# Substitutions in an antibody Fv against RaiA

The target is the ribosome-associated translation inhibitor RaiA from Bacteroidota: MNVQIQTVHFDADSKLIDHVNKKIQKLNTFYDRIVSVDVFLKLDNFAHQIKDKTAEIRVRIPRQDLFVKHESKSFEESFDLAFDSLVNQVKRKKEKKFQ

The starting Fv, with its heavy (HC) and light (LC) chains each numbered sequentially: VH: QVQLVQSGAEVKKPGASVKVSCKAFGYTFTEYDIHWVRQAPGQGLEWVGWIYPGSGNTNYAQKFQGRVTMTRDTSISTAYMELSRLRSDDTAVYYCARGSADPYLPDVLEYWGQGTMVTVSS VL: DIQMTQSPSSVSASVGDRVTIACRASQSIDDYLNWYQQRPGKAPQLLIYAASTLQSGVPSRFSGSGSGTDFTLTINSLQPEDFATYYCQQKYDYPLTFGGGTKLEIK

Backbone model:
């Protein structure tokens, strides 16, 4: 499983990157057919935006891609919310495989 | 109009490497996979792998793992496939092809380059 | 790897004929099957995706059917420009694999 983490318009500290990597590695516990994961952490440059920190996660699984996105005032929160949504989608994909 | 334009024909000796380019026009290069598919003379089609230019992530057919490297340069909207330790049975036309934007249709090869002939001869 | 077997390997037919090309997968691939046309000396072109959905711009004389392991490409009222080789391709699992091709020749 290949993982890429991209940051846009900011420099992420190592604690954030380590958090993202650790959580993404847990995806293999839910589904073993994951080819790759792309994580995009984006700072929006719009003035007056409170929820200006976006996490996008794209997962490559045979047959179709999975995509989730969340915005909040912190990257860790945005990523954690996106990750929870992603885990639910991965679990549904595994259930369809066994049915 | 979506168009993929590939580099010219290559003649190589066994053991050498070849790098084929695929320049993309008419769409946002970073949003779509670029697949590589080869066709030996008089034969069918064989999938080599894909690259996602947005991140540089790749997926290679196991047959080519360790010999193929796919890269891209987003500043010139160009994808590359490098195949090393060439053998005579690597002689083929190498195509690049763009995947679909529809998340339910990844691995549907909608637009193809014109192909690049790579000849490996001793 | 999922093997894709096409039959026949070649077929001769006349303009106006109905031609049927078969593709069989070594395991169930649901409807994750595409069809491509390759005219001599040209790159392949997408005809059909999801087993039965025509790509935009493809003439309605082309149709696809099947699911699971057995799939069919049908050309109604064959035209001279349909002289080509046809490939099925599965996208159910990696590596992506193609059938061996069916060459359509006009009598």

All structures and effects described here come from computation, not from experiment.

## 1. HC Tyr52Leu

What does HC Tyr52Leu do to the interaction with the target? It is predicted to loosen it. In CDR-H2, the tyrosine lies against target Asp38, Arg58 and Arg60 and hydrogen-bonds to Arg58. Leucine only grazes this surface, probably lacking the reach and polar tip that suit a charged patch. The starting design remains the baseline.

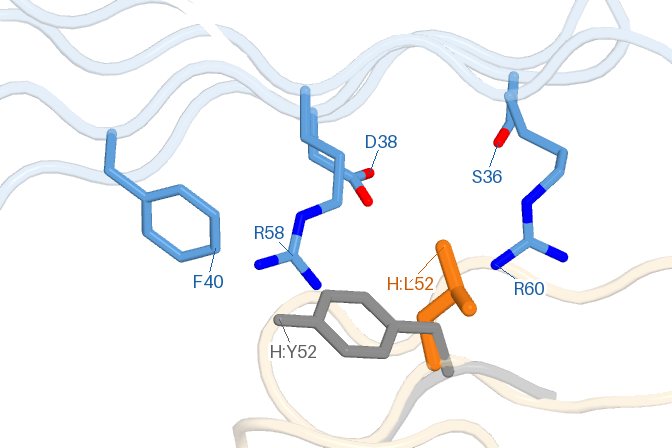
HC Tyr52Leu, old side chain gray and new orange, with target Asp38, Arg58, Arg60 and their neighbours in blue. Here and below, any dashes link polar atoms that lie close in one sampled model; the discussion ignores those that don't recur across predictions.

## 2. LC Asp93Tyr

Does LC Asp93Tyr weaken binding? Yes, predicted binding falls sharply. The CDR-L3 aspartate forms a salt bridge with target Arg33, which neutral tyrosine cannot replace. The variant cannot be placed reliably on the target, suggesting that the charge pair helps anchor the complex.

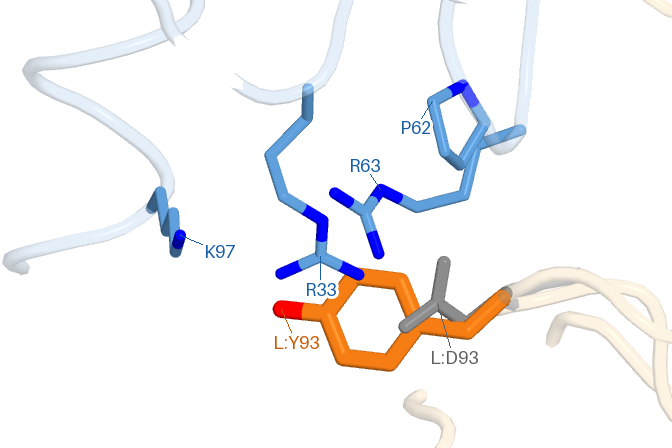
LC Asp93Tyr overlaid on the baseline pose, near target Arg33, Pro62 and Arg63.

## 3. LC Tyr32Gly

Does LC Tyr32Gly strengthen or weaken the complex? It weakens the modelled complex greatly. This CDR-L1 ring rests against target Arg63, and aromatic faces make good partners for arginine. Glycine removes that surface entirely, and no dependable binding geometry emerges.

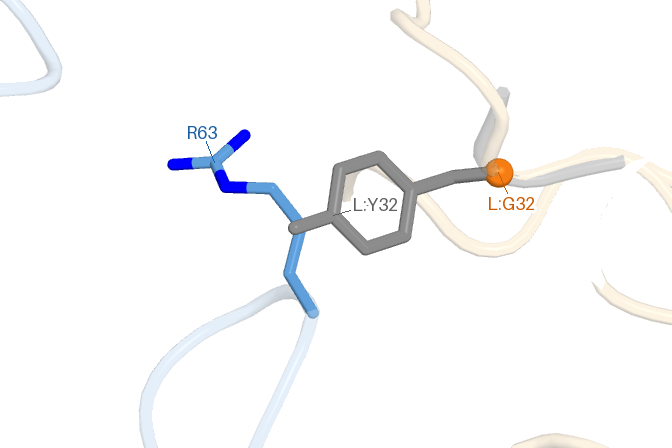
LC Tyr32Gly overlaid on the baseline pose, beside target Arg63.

## 4. HC Tyr104Asp

Suppose HC Tyr104Asp is present: is the antibody a poorer binder? No, it is predicted to be a better one. In CDR-H3, packing against target Gln64 gives way to a hydrogen bond, plausibly a better match for that amide. Elsewhere, HC Asn57 gains contacts with target Asn2, while LC Lys91 loses its bond to the backbone of target Arg63. This variant becomes the baseline.

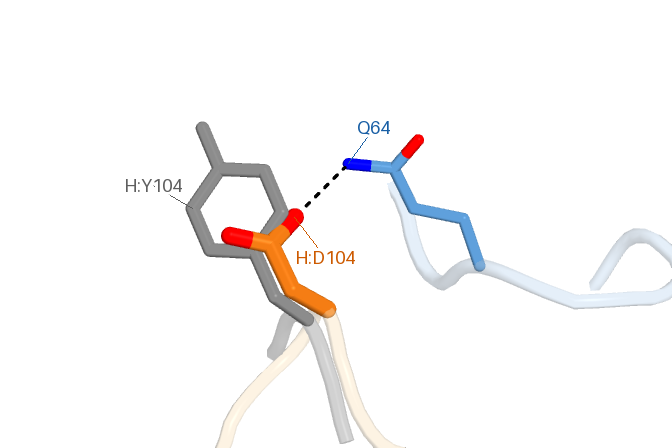
HC Tyr104Asp beside target Gln64.

## 5. HC Asn57Gln

Does HC Asn57Gln reduce affinity? No, computed affinity seems steady. Either amide at this CDR-H2 position hydrogen-bonds to target Asp38 and the backbone of Asn2 and Val37. Glutamine adds a bond to target Gln4, but HC Tyr52 and HC Thr58 lose contacts, perhaps cancelling the gain. Asparagine stays.

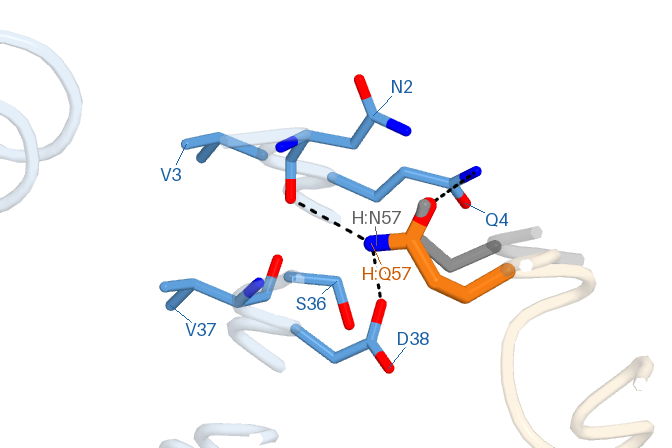
HC Asn57Gln among target Asn2, Gln4, Val37 and Asp38.

## 6. LC Asp93Lys

What does LC Asp93Lys do to the interaction? It loosens it severely in the prediction, leaving no trustworthy pose. A positive charge replaces the salt-bridge partner of target Arg33. Repulsion may contribute, but tyrosine also fares badly here, so loss of the acid is the simpler explanation.

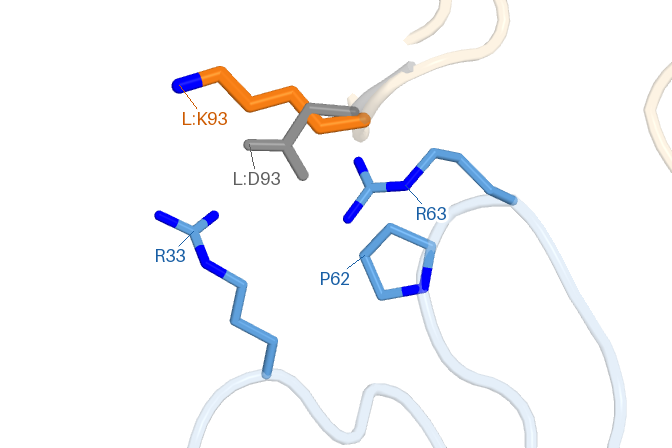
LC Asp93Lys overlaid on the baseline pose, near target Arg33, Pro62 and Arg63.

## 7. HC Thr58Leu

Does HC Thr58Leu weaken binding? Yes, it is expected to. This CDR-H2 threonine hydrogen-bonds to target Asn2 through its own backbone. With leucine that bond disappears, as does the packing of HC Asn57 against Asn2, although LC Lys91 regains its hold on target Arg63. The branched threonine may help keep the local backbone in position.

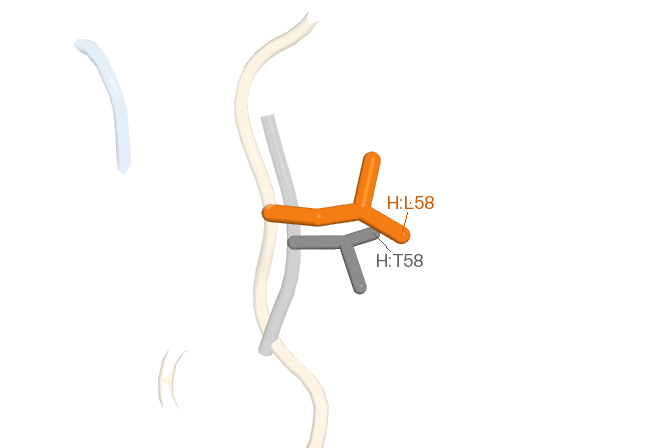
HC Thr58Leu, with no target residue near enough to draw.

## 8. HC Gly54Ala

Does HC Gly54Ala strengthen or weaken the complex? It strengthens it in the model. Glycine in CDR-H2 scarcely reaches target Gln6 and Phe40, whereas alanine settles against the Phe40 ring, its methyl probably filling a small hydrophobic gap. HC Asn57 also gains packing with target Asp38, and the HC Pro103 backbone bonds to target Gln64. The substitution joins the baseline.

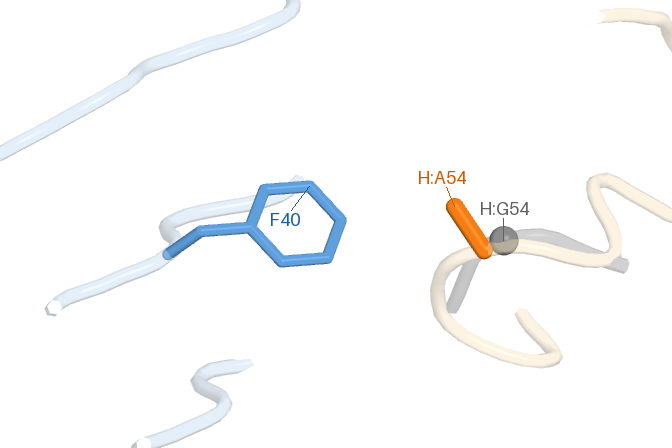
HC Gly54Ala beside target Phe40.

## 9. HC Asn57Leu

With HC Asn57Leu, would the antibody be a poorer binder? Yes, a far poorer one by prediction, with no convincing placement on the target. Leucine is close to asparagine in size, but its side chain cannot hydrogen-bond to target Asp38 or the backbone of Asn2 and Val37. Filling the space is apparently not enough.

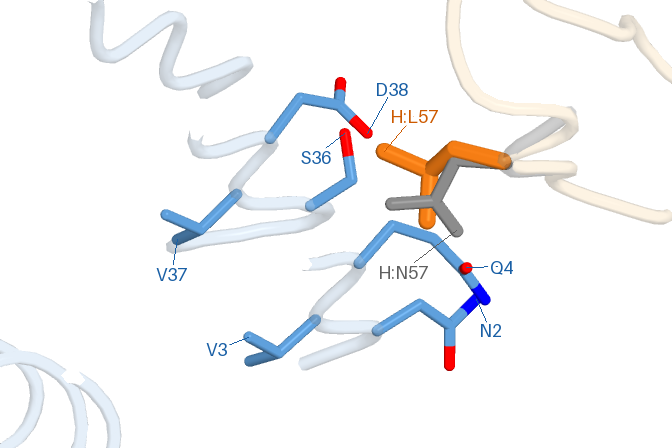
HC Asn57Leu overlaid on the baseline pose, among target Asn2, Val37 and Asp38.

## 10. LC Tyr92Trp

Does LC Tyr92Trp reduce affinity? No, predicted affinity holds. Both CDR-L3 aromatics lie against target Arg63 and hydrogen-bond to it through their backbone. The larger ring adds no new contact, and the baseline keeps tyrosine.

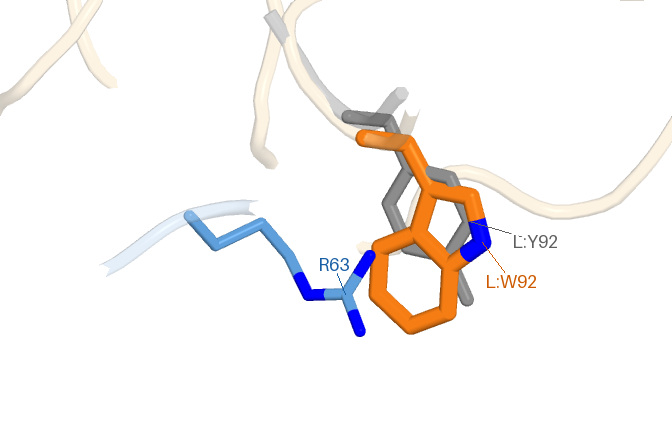
LC Tyr92Trp beside target Arg63.

## 11. LC Lys91Arg

What does LC Lys91Arg do to the interaction? It is predicted to tighten it. In the baseline, this CDR-L3 lysine only brushes target Arg63. Arginine hydrogen-bonds to that residue's backbone, probably because its longer side chain and spread of donors reach the carbonyl more easily. HC Pro103 also comes to rest against target Phe67. The substitution is carried forward.

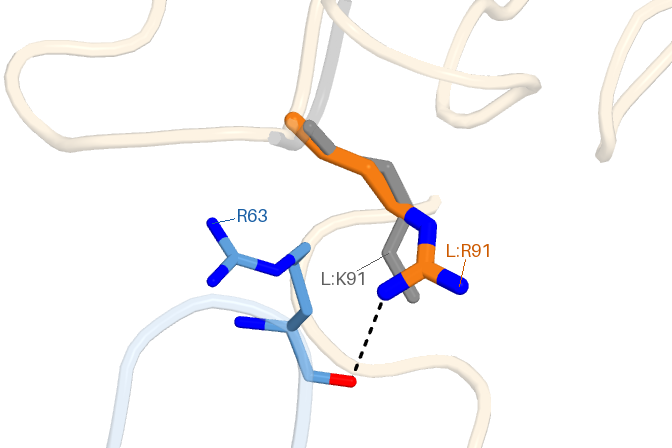
LC Lys91Arg beside target Arg63.

## 12. HC Pro103Arg

Does HC Pro103Arg weaken binding? No, modelled binding looks unaffected. This CDR-H3 position keeps its backbone-to-backbone bond with target Asp65 and its packing against Asp65 and Phe67. Arginine adds a salt bridge to Asp65 but approaches the like-charged target Arg58, and HC Asp104 loses its bond to target Gln64. Gains and losses seem to balance, and proline stays.

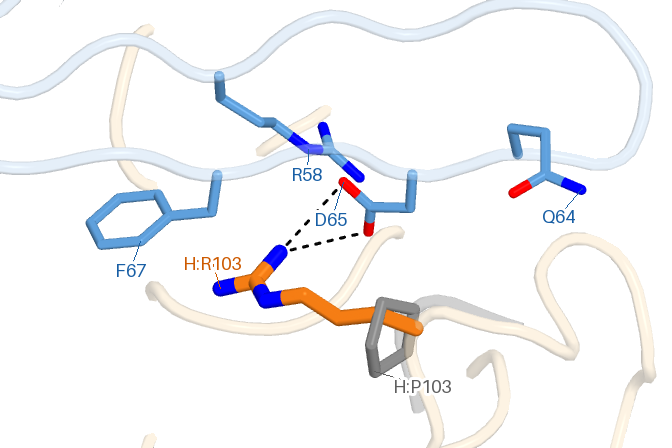
HC Pro103Arg among target Arg58, Gln64, Asp65 and Phe67.

## 13. HC Asn57Tyr

Does HC Asn57Tyr strengthen or weaken the complex? It is computed to weaken it. Tyrosine lies against target Gln4, Ser36 and Asp38 and bonds to the Val35 backbone, but gives up asparagine's hydrogen bonds. HC Tyr52 and HC Thr58 lose contacts too, suggesting that the ring displaces its neighbours. A new salt bridge from HC Asp104 to target Lys93 apparently cannot compensate.

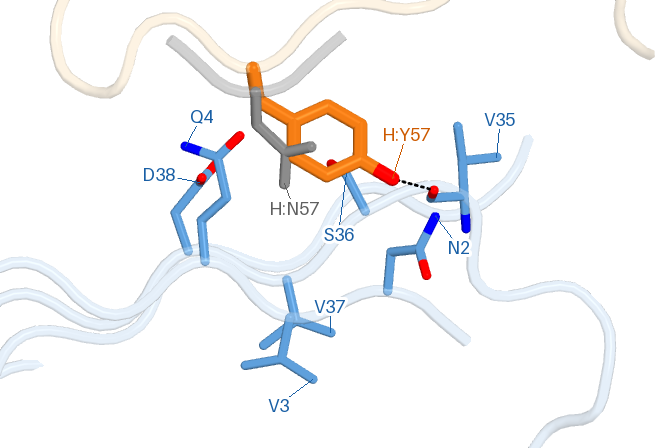
HC Asn57Tyr among target Gln4, Val35, Ser36 and Asp38.

## 14. HC Tyr52Arg

Suppose the antibody carries HC Tyr52Arg: does it bind more poorly? No, it is predicted to bind about as well. Arginine forms salt bridges with target Asp38 and Asp65, but sits near the positive Arg58 and Arg60, and packing against target Phe40 and Phe67 is reduced. Unlike leucine, it still lies against Arg58, which may explain why it is tolerated. The baseline retains tyrosine.

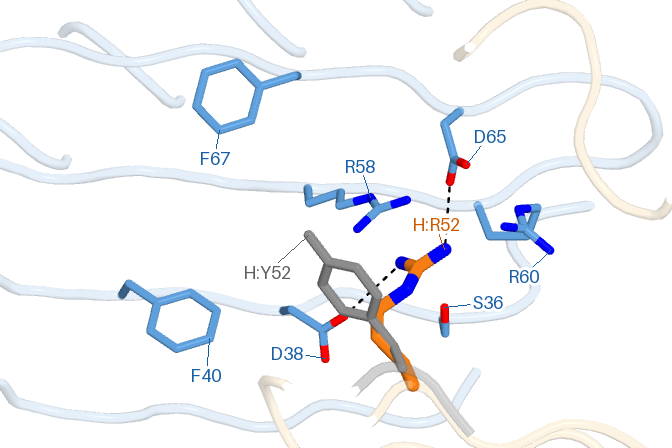
HC Tyr52Arg among target Asp38, Arg58, Arg60 and Asp65.

## 15. HC Pro106Asn

Does HC Pro106Asn reduce affinity? Yes, computed affinity decreases. The CDR-H3 proline nestles against target Arg60, Arg63 and Gln64. Asparagine adds hydrogen bonds to target Asp65 and the backbone of Ile61 and Gln64, yet loses the Arg60 packing, while HC Pro103 loses contacts with target Gln64 and Phe67. Proline's rigidity may be worth more than the added bonds.

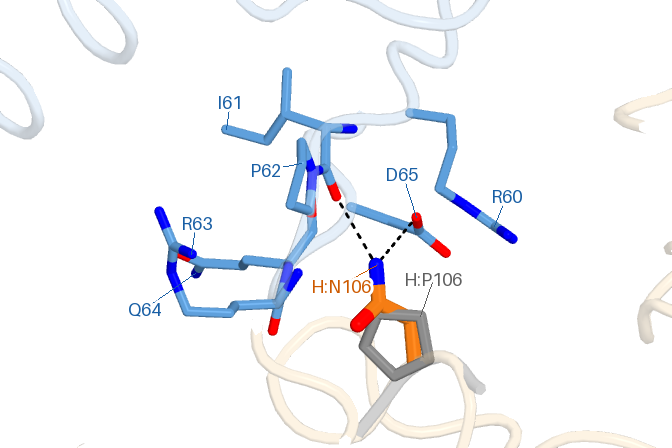
HC Pro106Asn beside target Arg60 through Asp65.

## 16. HC Pro106Gln

What does HC Pro106Gln do to the interaction? It loosens the modelled interaction greatly. Glutamine also bonds to the backbone of target Ile61 and Gln64, but of proline's packing partners it keeps only Gln64. HC Asp107 loses its salt bridge with target Arg60, and HC Asn57 and HC Pro103 lose hydrogen bonds. The longer amide seems to disturb the fit more widely.

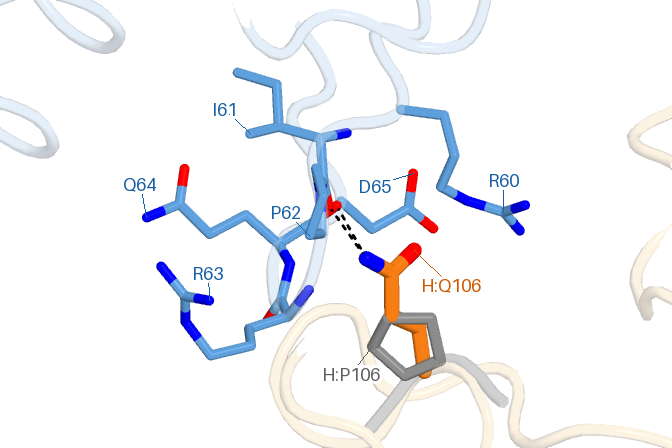
HC Pro106Gln beside target Arg60 through Asp65.

## 17. HC Pro103Thr

Does HC Pro103Thr weaken binding? No, predicted binding is about the same. Threonine gives up the contact with target Phe67 but preserves the backbone hydrogen bonds to Gln64 and Asp65. Proline, arginine and threonine all pair with the Asp65 backbone, suggesting that the main chain matters most here. The baseline is unchanged.

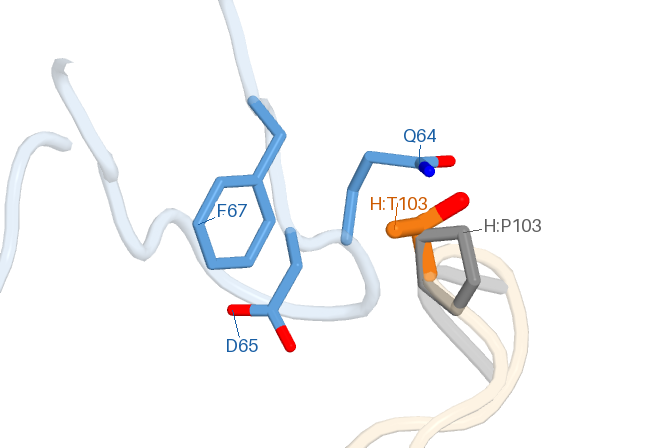
HC Pro103Thr beside target Gln64, Asp65 and Phe67.

## What does RaiA want from a binder?

The best design carries HC Gly54Ala/Tyr104Asp and LC Lys91Arg, and is predicted to bind far better than the start: VH: QVQLVQSGAEVKKPGASVKVSCKAFGYTFTEYDIHWVRQAPGQGLEWVGWIYPASGNTNYAQKFQGRVTMTRDTSISTAYMELSRLRSDDTAVYYCARGSADPDLPDVLEYWGQGTMVTVSS VL: DIQMTQSPSSVSASVGDRVTIACRASQSIDDYLNWYQQRPGKAPQLLIYAASTLQSGVPSRFSGSGSGTDFTLTINSLQPEDFATYYCQQRYDYPLTFGGGTKLEIK

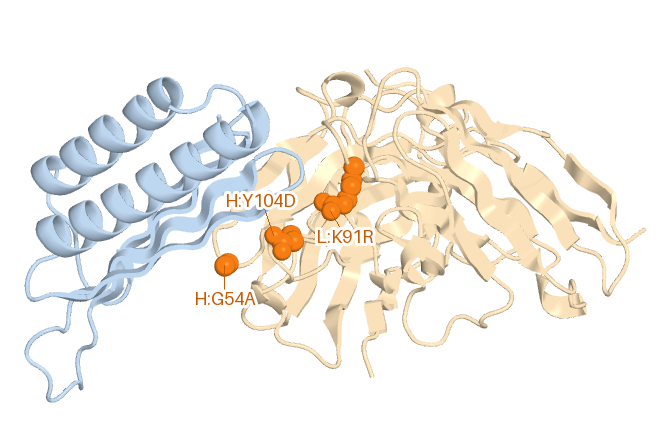
The final complex, with the target pale blue, the binder pale orange, and HC Gly54Ala/Tyr104Asp and LC Lys91Arg as orange spheres.

Along the target's strands, the predictions favor an amide at HC 57 to bond with Asp38 and the nearby backbone, threonine beside it at HC 58, and alanine at HC 54 against target Phe40. HC 52 does best with a long, polar-tipped side chain, either tyrosine or arginine. HC Asp33 and HC Asp107 pair with target arginines, though no variant tests them.

At the target's loops, the predictions favor aspartate at LC 93 facing Arg33, tyrosine at LC 32 and arginine at LC 91 around Arg63, aspartate at HC 104 facing Gln64, and proline at HC 106. LC 92 accepts either aromatic tried, and HC 103 tolerates quite different side chains.

They argue against removing the LC 93 charge or the LC 32 ring, placing leucine at HC 52, 57 or 58, putting a bulky ring at HC 57, and trading the HC 106 proline for an amide, even when that adds hydrogen bonds.